# Mutating a helical minibinder against a MarR-type protein

The target is an HTH marR-type domain-containing protein from Bacillales: MDDGFLRNCLFFTANRLSRSITRIAEEEFASTGLSPMYGYLILLINGSPGISQKELSEKLSITPSTLTRFMDKLEGKGLAERKVNGKTVQAYPTVKGKELEGTIRQASKRLKESYSEILGFDDGAKLSDEIQAASEQLEKK

The starting minibinder has 75 residues: PPLSNPEARARAAELGAERRRLLRRLFAIMDQFEAAEANGDPPERIDELADQEWDVREELGRTHARLARVHREAQ

Predicted structure:
Amino acid sequence: MDDGFLRNCLFFTANRLSRSITRIAEEEFASTGLSPMYGYLILLINGSPGISQKELSEKLSITPSTLTRFMDKLEGKGLAERKVNGKTVQAYPTVKGKELEGTIRQASKRLKESYSEILGFDDGAKLSDEIQAASEQLEKK
Amino acid sequence: PPLSNPEARARAAELGAERRRLLRRLFAIMDQFEAAEANGDPPERIDELADQEWDVREELGRTHARLARVHREAQ
């Protein structure tokens, strides 16, 4: 039996890619002591002080409850802080979170370089754009 | 301490092995987390696994820093 149908199904191929890229990302982010997700969360907050938790969950494509758990952890570690402003919860940088920014940016750069060397710089960038576009189309429904 | 000899190489090898062990443990916990979500396990189990992941990642950061220092001093 040929199992070629797995290679022709986005469910299997996208999930396989996700596991592969996650492995590389966890290795590169080891220097930060953070998961890639927490690292990018800190970068988003540092780059947009006062960003709402709603916008953070949308940008990271995670549920509001998952984002709240992440923010609870970051705040408990002094890596970010929150303020209630009316009906919104806004996130702000901390000194400790800002001090990690350079290490996080280097890990992100190494991640991009690692997979770009494997896939080809142009091909990797094109794949990333195509995955983003496909995700947006699939999420519209 | 000076790390330009066999002792430096042995220390680097030990830290490298520890880093690989921690990564294997992290990936195993991540697999358990994925399975727990798929099975609809209680929030307490999900939170426990997330805490374990965090702790391993903090240890990885410390181990990475020590390994980087050994490599710099061995040059």

The site on the target runs from a helix bearing Arg23, Glu26, Glu27 and Ala30, through a loop at Leu34 and Ser35, to a patch around Tyr38, Lys73 and Lys77. The binder's helix 1 lies against the two glutamates, while its helix 2 reaches across the loop to the lysines. Every structure and binding outcome here is computed rather than measured.

Each round mutates the incumbent, meaning the best design so far, and mutation names always refer to the binder.

## Helix 2 along the loop and the lysines

Round 1 is A50P/E58K/L60I, and predicted binding comes out far weaker than for the starting design. Originally, binder Glu58 forms a salt bridge with target Lys77, binder Leu60 rests on target Ala30, and binder Ala50 has no consistent partner. The mutant cannot be placed reliably on the target. A proline within a helix and a charge reversal facing a lysine are both plausible causes.

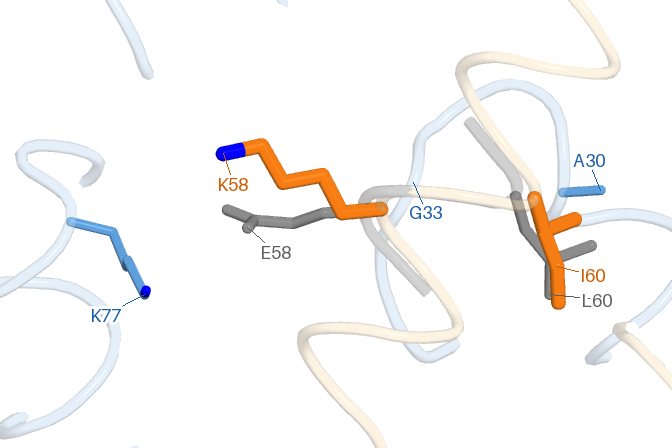
E58K and L60I near target Ala30 and Lys77, with old side chains in gray, new ones in orange and target residues in blue. Throughout, dashed lines are the polar contacts of just the one model drawn; the discussion ignores those that don't recur across predictions.

In round 2, with W54Y/R57K, predicted binding goes down sharply. Binder Trp54 normally nestles among target Leu34, Tyr38, Lys73, Lys77 and Leu79, while binder Arg57 pairs with target Glu26 and lies along the loop. The variant has no convincing binding mode. Both swaps look conservative, but tyrosine offers less ring surface and lysine lacks arginine's flat, branched tip, so either could matter.

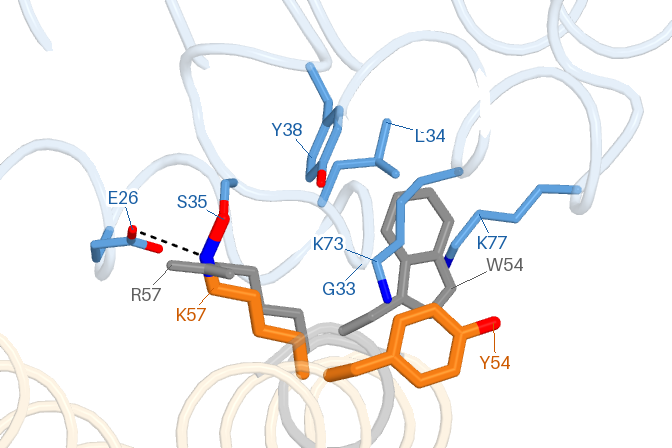
W54Y and R57K among target Glu26, Leu34, Tyr38, Lys73 and Lys77.

Round 3, P43D, has essentially no predicted effect on binding. Neither proline nor aspartate at this helix 2 position keeps contact with the target, and the starting design remains the incumbent.

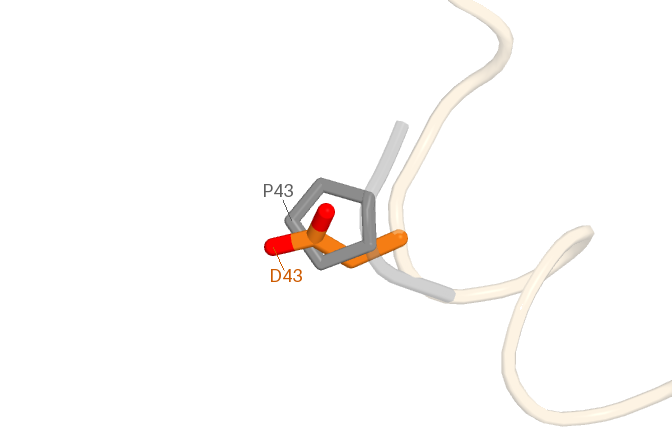
P43D, with no target residue near enough to draw.

The round 4 variant, D51Y/E58Y/G61K, is expected to be less able to bind. It removes the salt bridges from binder Asp51 and Glu58 to target Lys73 and Lys77, respectively. It also adds a long side chain at binder Gly61, whose backbone hydrogen-bonds to that of target Ala30. No dependable complex emerges, perhaps through lost charge pairing, crowding or both.

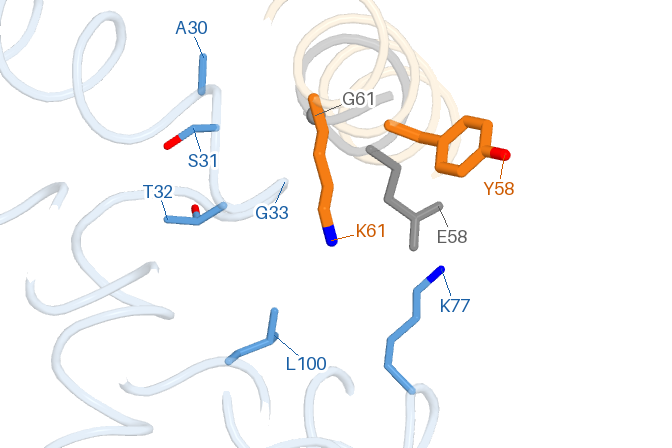
G61K and E58Y near target Ala30, Gly33 and Lys77.

## Both helices around target Glu26

Round 5 tests M30K alone, and the modelled binder underperforms the incumbent. Binder Met30, on helix 1, lies against target Glu26. A lysine there could in principle pair with the acid, yet the mutant's placement is uncertain, and the contacts do not explain why.

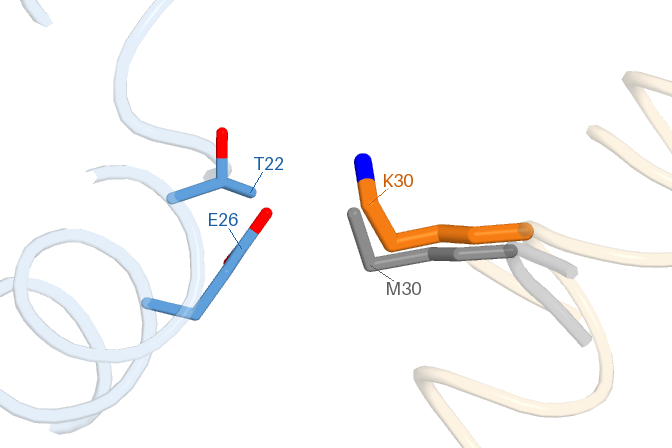
M30K beside target Thr22 and Glu26.

In round 6, M30K/H64L is predicted to disfavor complex formation. Along with the same lysine, it puts a nonpolar leucine where binder His64, on helix 2, meets target Ser31. Again there is no trustworthy arrangement from which to read new contacts.

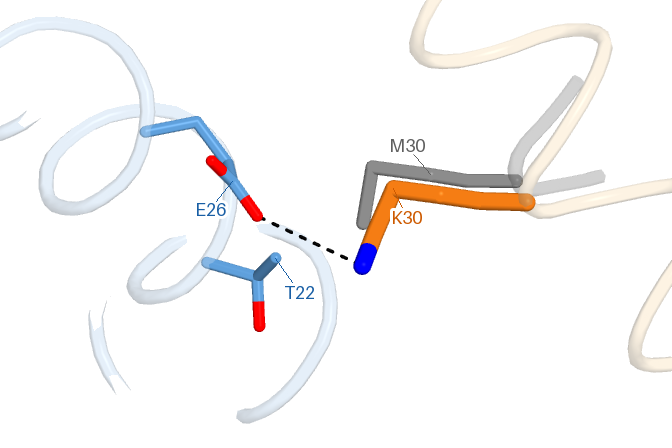
The M30K mutation of this pair, with target Thr22 and Glu26.

With F27Y/M30K/R57H in round 7, computed binding comes out stronger than for the incumbent. Binder Tyr27 keeps the phenylalanine's packing against target Arg23 and Glu26 and adds a hydrogen bond to that arginine's backbone. Binder Lys30 touches target Thr22 and forms a salt bridge with Glu26. Binder His57 replaces the arginine's salt bridge to that glutamate with a hydrogen bond, while staying against the loop.

One reading is that Lys30 becomes useful once Arg57 no longer competes for the same acid, though no mutation can be credited alone. Binder Glu53 also ends up near target Glu26, a possible repulsion. All three mutations carry forward.

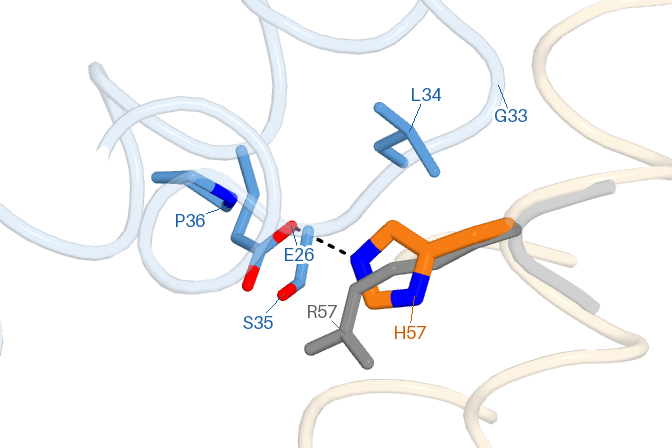
R57H beside target Glu26, Leu34 and Ser35.

## The loop, the Tyr38 patch and their surroundings

Round 8 introduces K30R/I46F/W54F, and predicted binding goes down. Binder Arg30 keeps target Thr22 but loses the bridge to Glu26. On helix 2, binder Phe46 only grazes target Arg69, where isoleucine packed. Binder Phe54 holds target Tyr38 and both lysines but gives up Leu34 and Leu79. Any of these losses could contribute, and added packing from binder Ala50 and Leu60 apparently does not compensate.

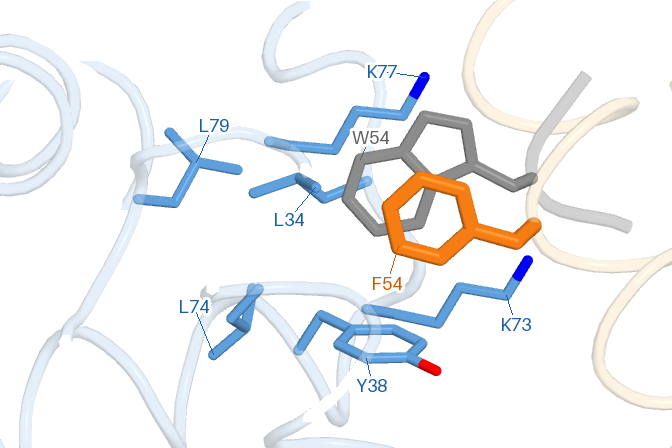
W54F among target Leu34, Tyr38, Lys73, Lys77 and Leu79.

For round 9, L23H/Y27Q/H57Q, the prediction is strongly unfavorable. Binder His23 hydrogen-bonds to target Glu26 and Glu27, where leucine simply leaned on the latter. However, binder Gln27 leaves target Arg23 and Glu26 for the target's Arg19, and binder Gln57 bonds to the backbone of target Leu34 instead of to Glu26. New contacts with target Thr66 and Phe70 suggest that the binder has shifted, so extra hydrogen bonds need not mean a better fit.

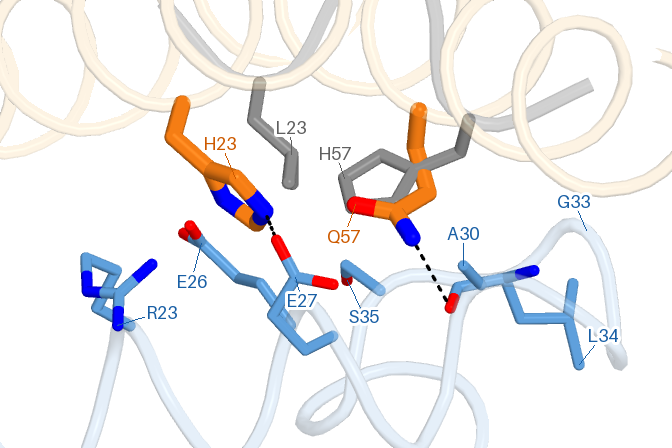
H57Q and L23H near target Glu26, Glu27 and Leu34.

In round 10, H57Y is expected to leave the binder less able to bind. Tyrosine spreads further over the target, adding Ala30, Gly33 and Pro36, but loses histidine's hydrogen bond to Glu26. Binder Lys30 also slips off target Thr22. This single mutation suggests that more packing here cannot make up for a disturbed polar arrangement around the glutamate.

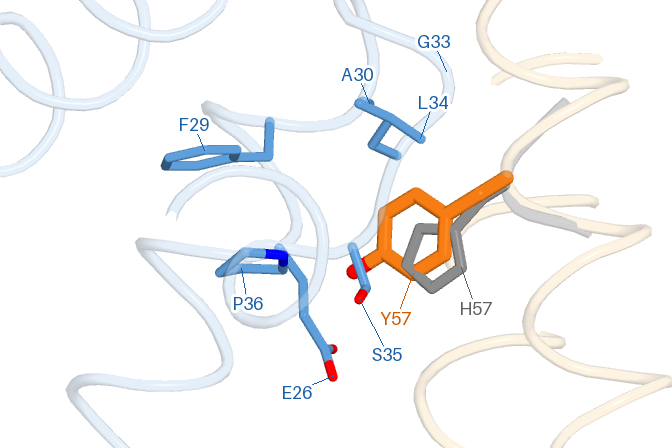
H57Y against target Glu26, Ala30 and the stretch from Gly33 to Pro36.

Round 11 tests E18R, and the modelled binder performs like the incumbent. This helix 1 position has no lasting target contact with either charge, and the mutation is not kept.

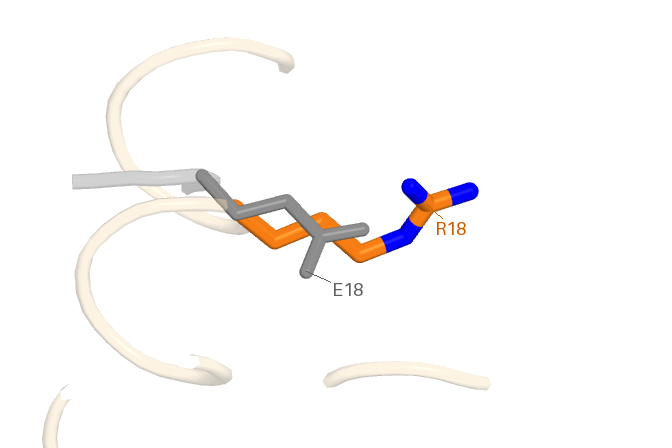
E18R, with no target residue within drawing range.

In round 12, L26Y/W54L is predicted to disfavor complex formation heavily. Binder Leu26, which sits against target Glu26, becomes bulkier, while binder Trp54 loses the broad ring that covers the Tyr38 patch. The variant finds no reliable position. Crowding at one site and underfilling at the other are both possible.

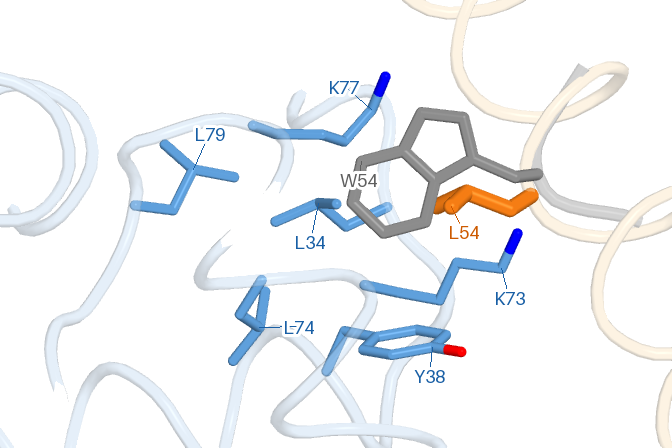
W54L amid target Leu34, Tyr38, Leu74 and Leu79.

With I46D/W54E in round 13, computed binding comes out far weaker than for the incumbent. Acids might seem suited to these positions, since binder Ile46 touches target Arg69 and binder Trp54 touches target Lys73 and Lys77. Yet no credible complex results. Arginine and lysine have long hydrocarbon stems, and the packing against those stems and the nearby leucines is probably hard to replace with charge.

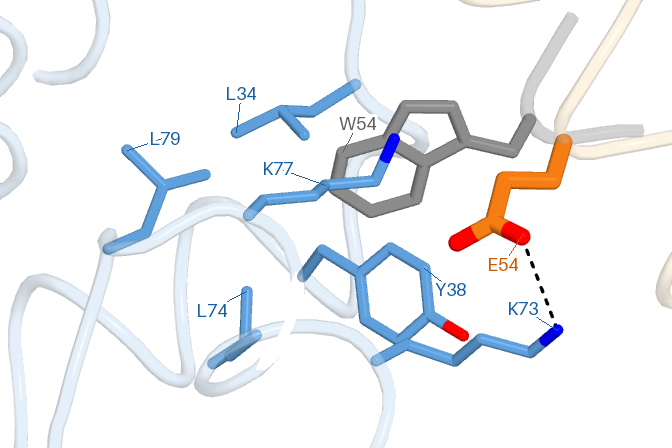
W54E facing target Tyr38, Lys73 and Lys77.

Round 14 brings R19K/K30Y/H57N, and predicted binding stays put. Binder Lys19, on helix 1, loses the arginine's salt bridge to target Glu27, and binder Asn57 keeps the loop but releases target Glu26. Meanwhile, binder Tyr30 hydrogen-bonds to that glutamate in place of the lysine's bridge, binder Glu34 pairs with target Arg19, and binder Glu53 bonds to target Ser35. Gains and losses seem to cancel, and the incumbent stands.

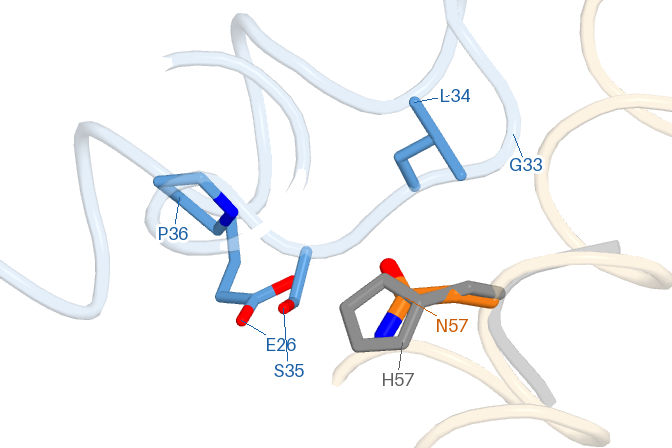
H57N next to target Glu26, Leu34 and Ser35.

Round 15, I46K/W54F, is computed to be unfavorable for binding. Binder Lys46 loses isoleucine's contact with target Arg69, possibly through like-charge repulsion, although binder Asp47 now pairs with that arginine. Binder Phe54 retains most of tryptophan's neighbors but again misses target Leu79. The smaller ring may not span the patch, though it is never tested alone.

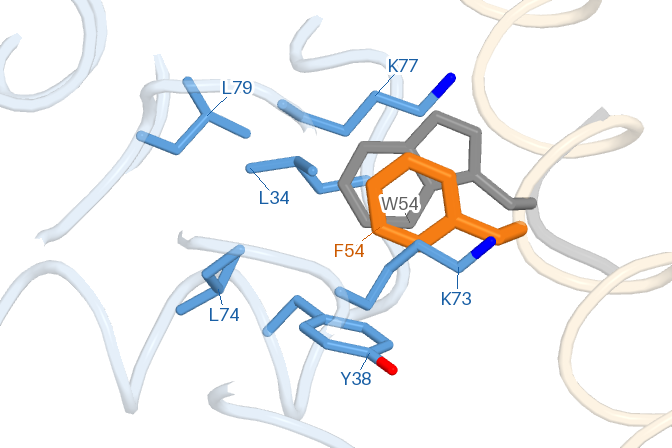
W54F with target Leu34, Tyr38, Lys73, Lys77 and Leu79.

The round 16 variant, H57Y/G61F, is expected to bind less well. Binder Tyr57 again trades the hydrogen bond to target Glu26 for wider packing. Binder Phe61 settles on target Gly33, which the glycine only brushed, but the added ring does not rescue the tyrosine variant.

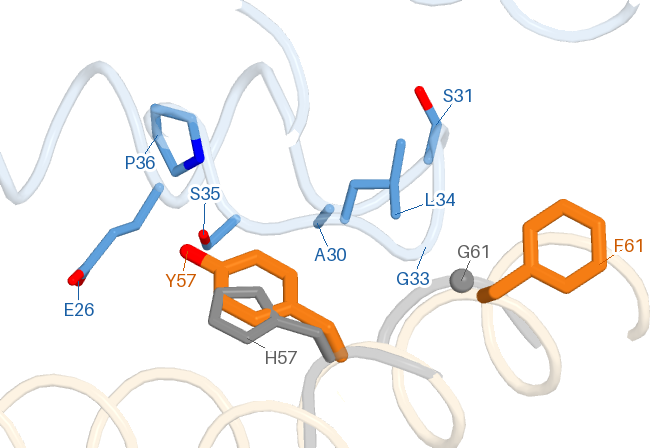
H57Y and G61F near target Glu26, Ala30, Gly33 and Leu34.

## The flanks at target Arg69 and Glu27

Round 17 tests D47N/E59A, and the modelled binder outperforms the incumbent. Binder residue 47 only skims target Arg69 as either aspartate or asparagine, and binder residue 59 has no regular partner before or after. Helix 2 sheds two negative charges, but the contacts do not explain the gain. Both mutations carry forward.

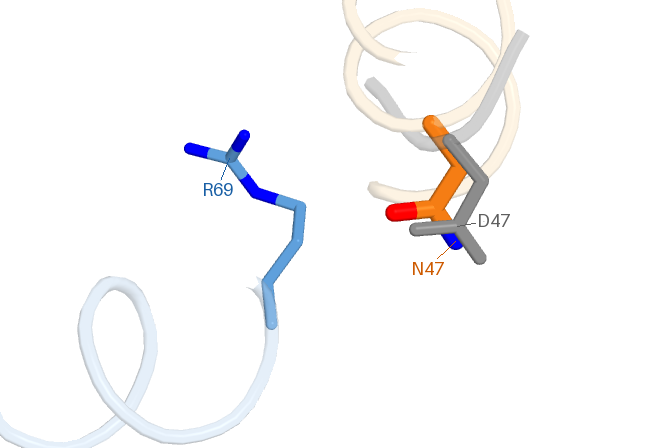
D47N beside target Arg69.

In round 18, R19V/H57R is predicted to disfavor complex formation strongly. Binder Arg19 has only a glancing contact with target Glu27 in this incumbent, and valine keeps none. Binder Arg57 regains its original salt bridge to target Glu26, but binder Leu26 and Lys30 stop packing there, and binder Ile46 leaves target Arg69. This fits the idea that Arg57 and Lys30 compete, although the valine may share the blame.

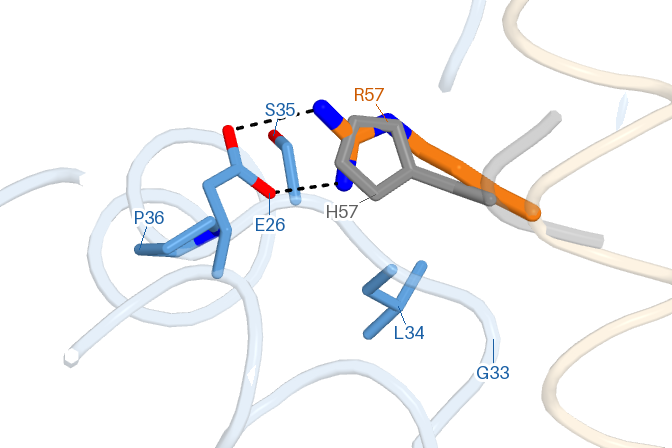
H57R alongside target Glu26, Leu34 and Ser35.

With L23F in round 19, predicted binding comes out stronger than for the incumbent. Binder Leu23 by now hardly reaches target Glu27, whereas phenylalanine lies against both Glu26 and Glu27. The larger ring probably fills a gap between helix 1 and the glutamates' nonpolar stems. The mutation is kept.

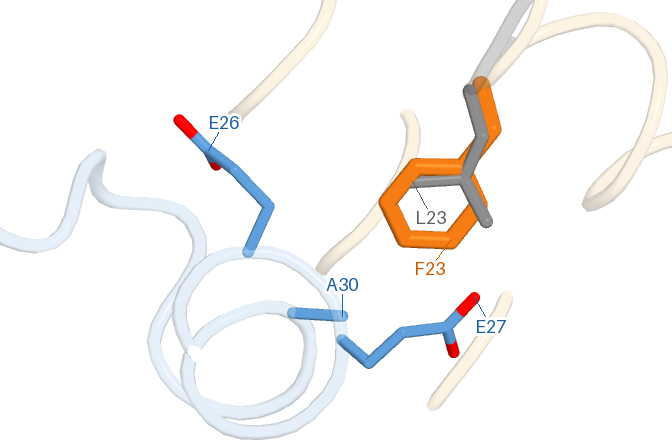
L23F beside target Glu26, Glu27 and Ala30.

## The interface as a whole

The best design overall carries L23F/F27Y/M30K/D47N/R57H/E59A. Its interface is confidently modelled, and it is predicted to bind far better than the starting design.

Its sequence is: PPLSNPEARARAAELGAERRRLFRRLYAIKDQFEAAEANGDPPERINELADQEWDVHEALGRTHARLARVHREAQ

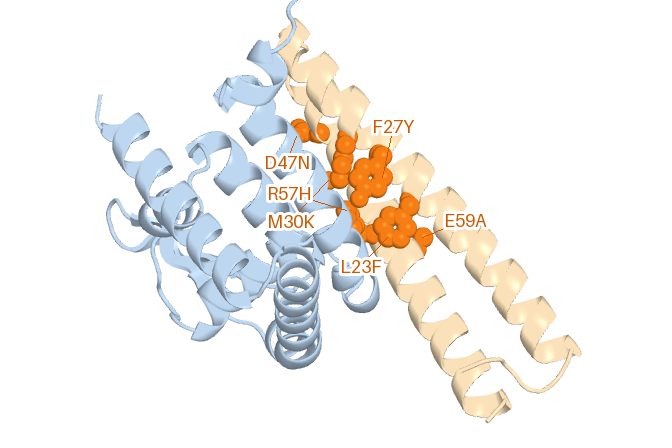
The final complex, with the target in pale blue, the binder in pale orange and side chains that differ from the start as orange spheres.

The predictions favor a binder that surrounds target Glu26 with both packing and polar partners. Binder Phe23, Leu26 and Tyr27 supply the packing, Lys30 a salt bridge, and His57 a hydrogen bond along with contact to the loop. Of these, only Phe23 is shown to help as a single mutation, and Lys30 alone lowers predicted binding.

At the target's Tyr38 patch, the predictions favor a large aromatic side chain, binder Trp54. Every variant replacing it fares worse, though each carries other mutations too. Around these two centers, binder Arg19 and Asp51 form salt bridges with target Glu27 and Lys73, and binder Ile46 and His64 rest on target Arg69 and Ser31.

The models argue against tyrosine at binder position 57, against combining Lys30 with Arg57, and against smaller or charged residues at 54. More tentatively, they discourage charged residues at 46, proline in the middle of helix 2, and removing the acids that face the target's lysines.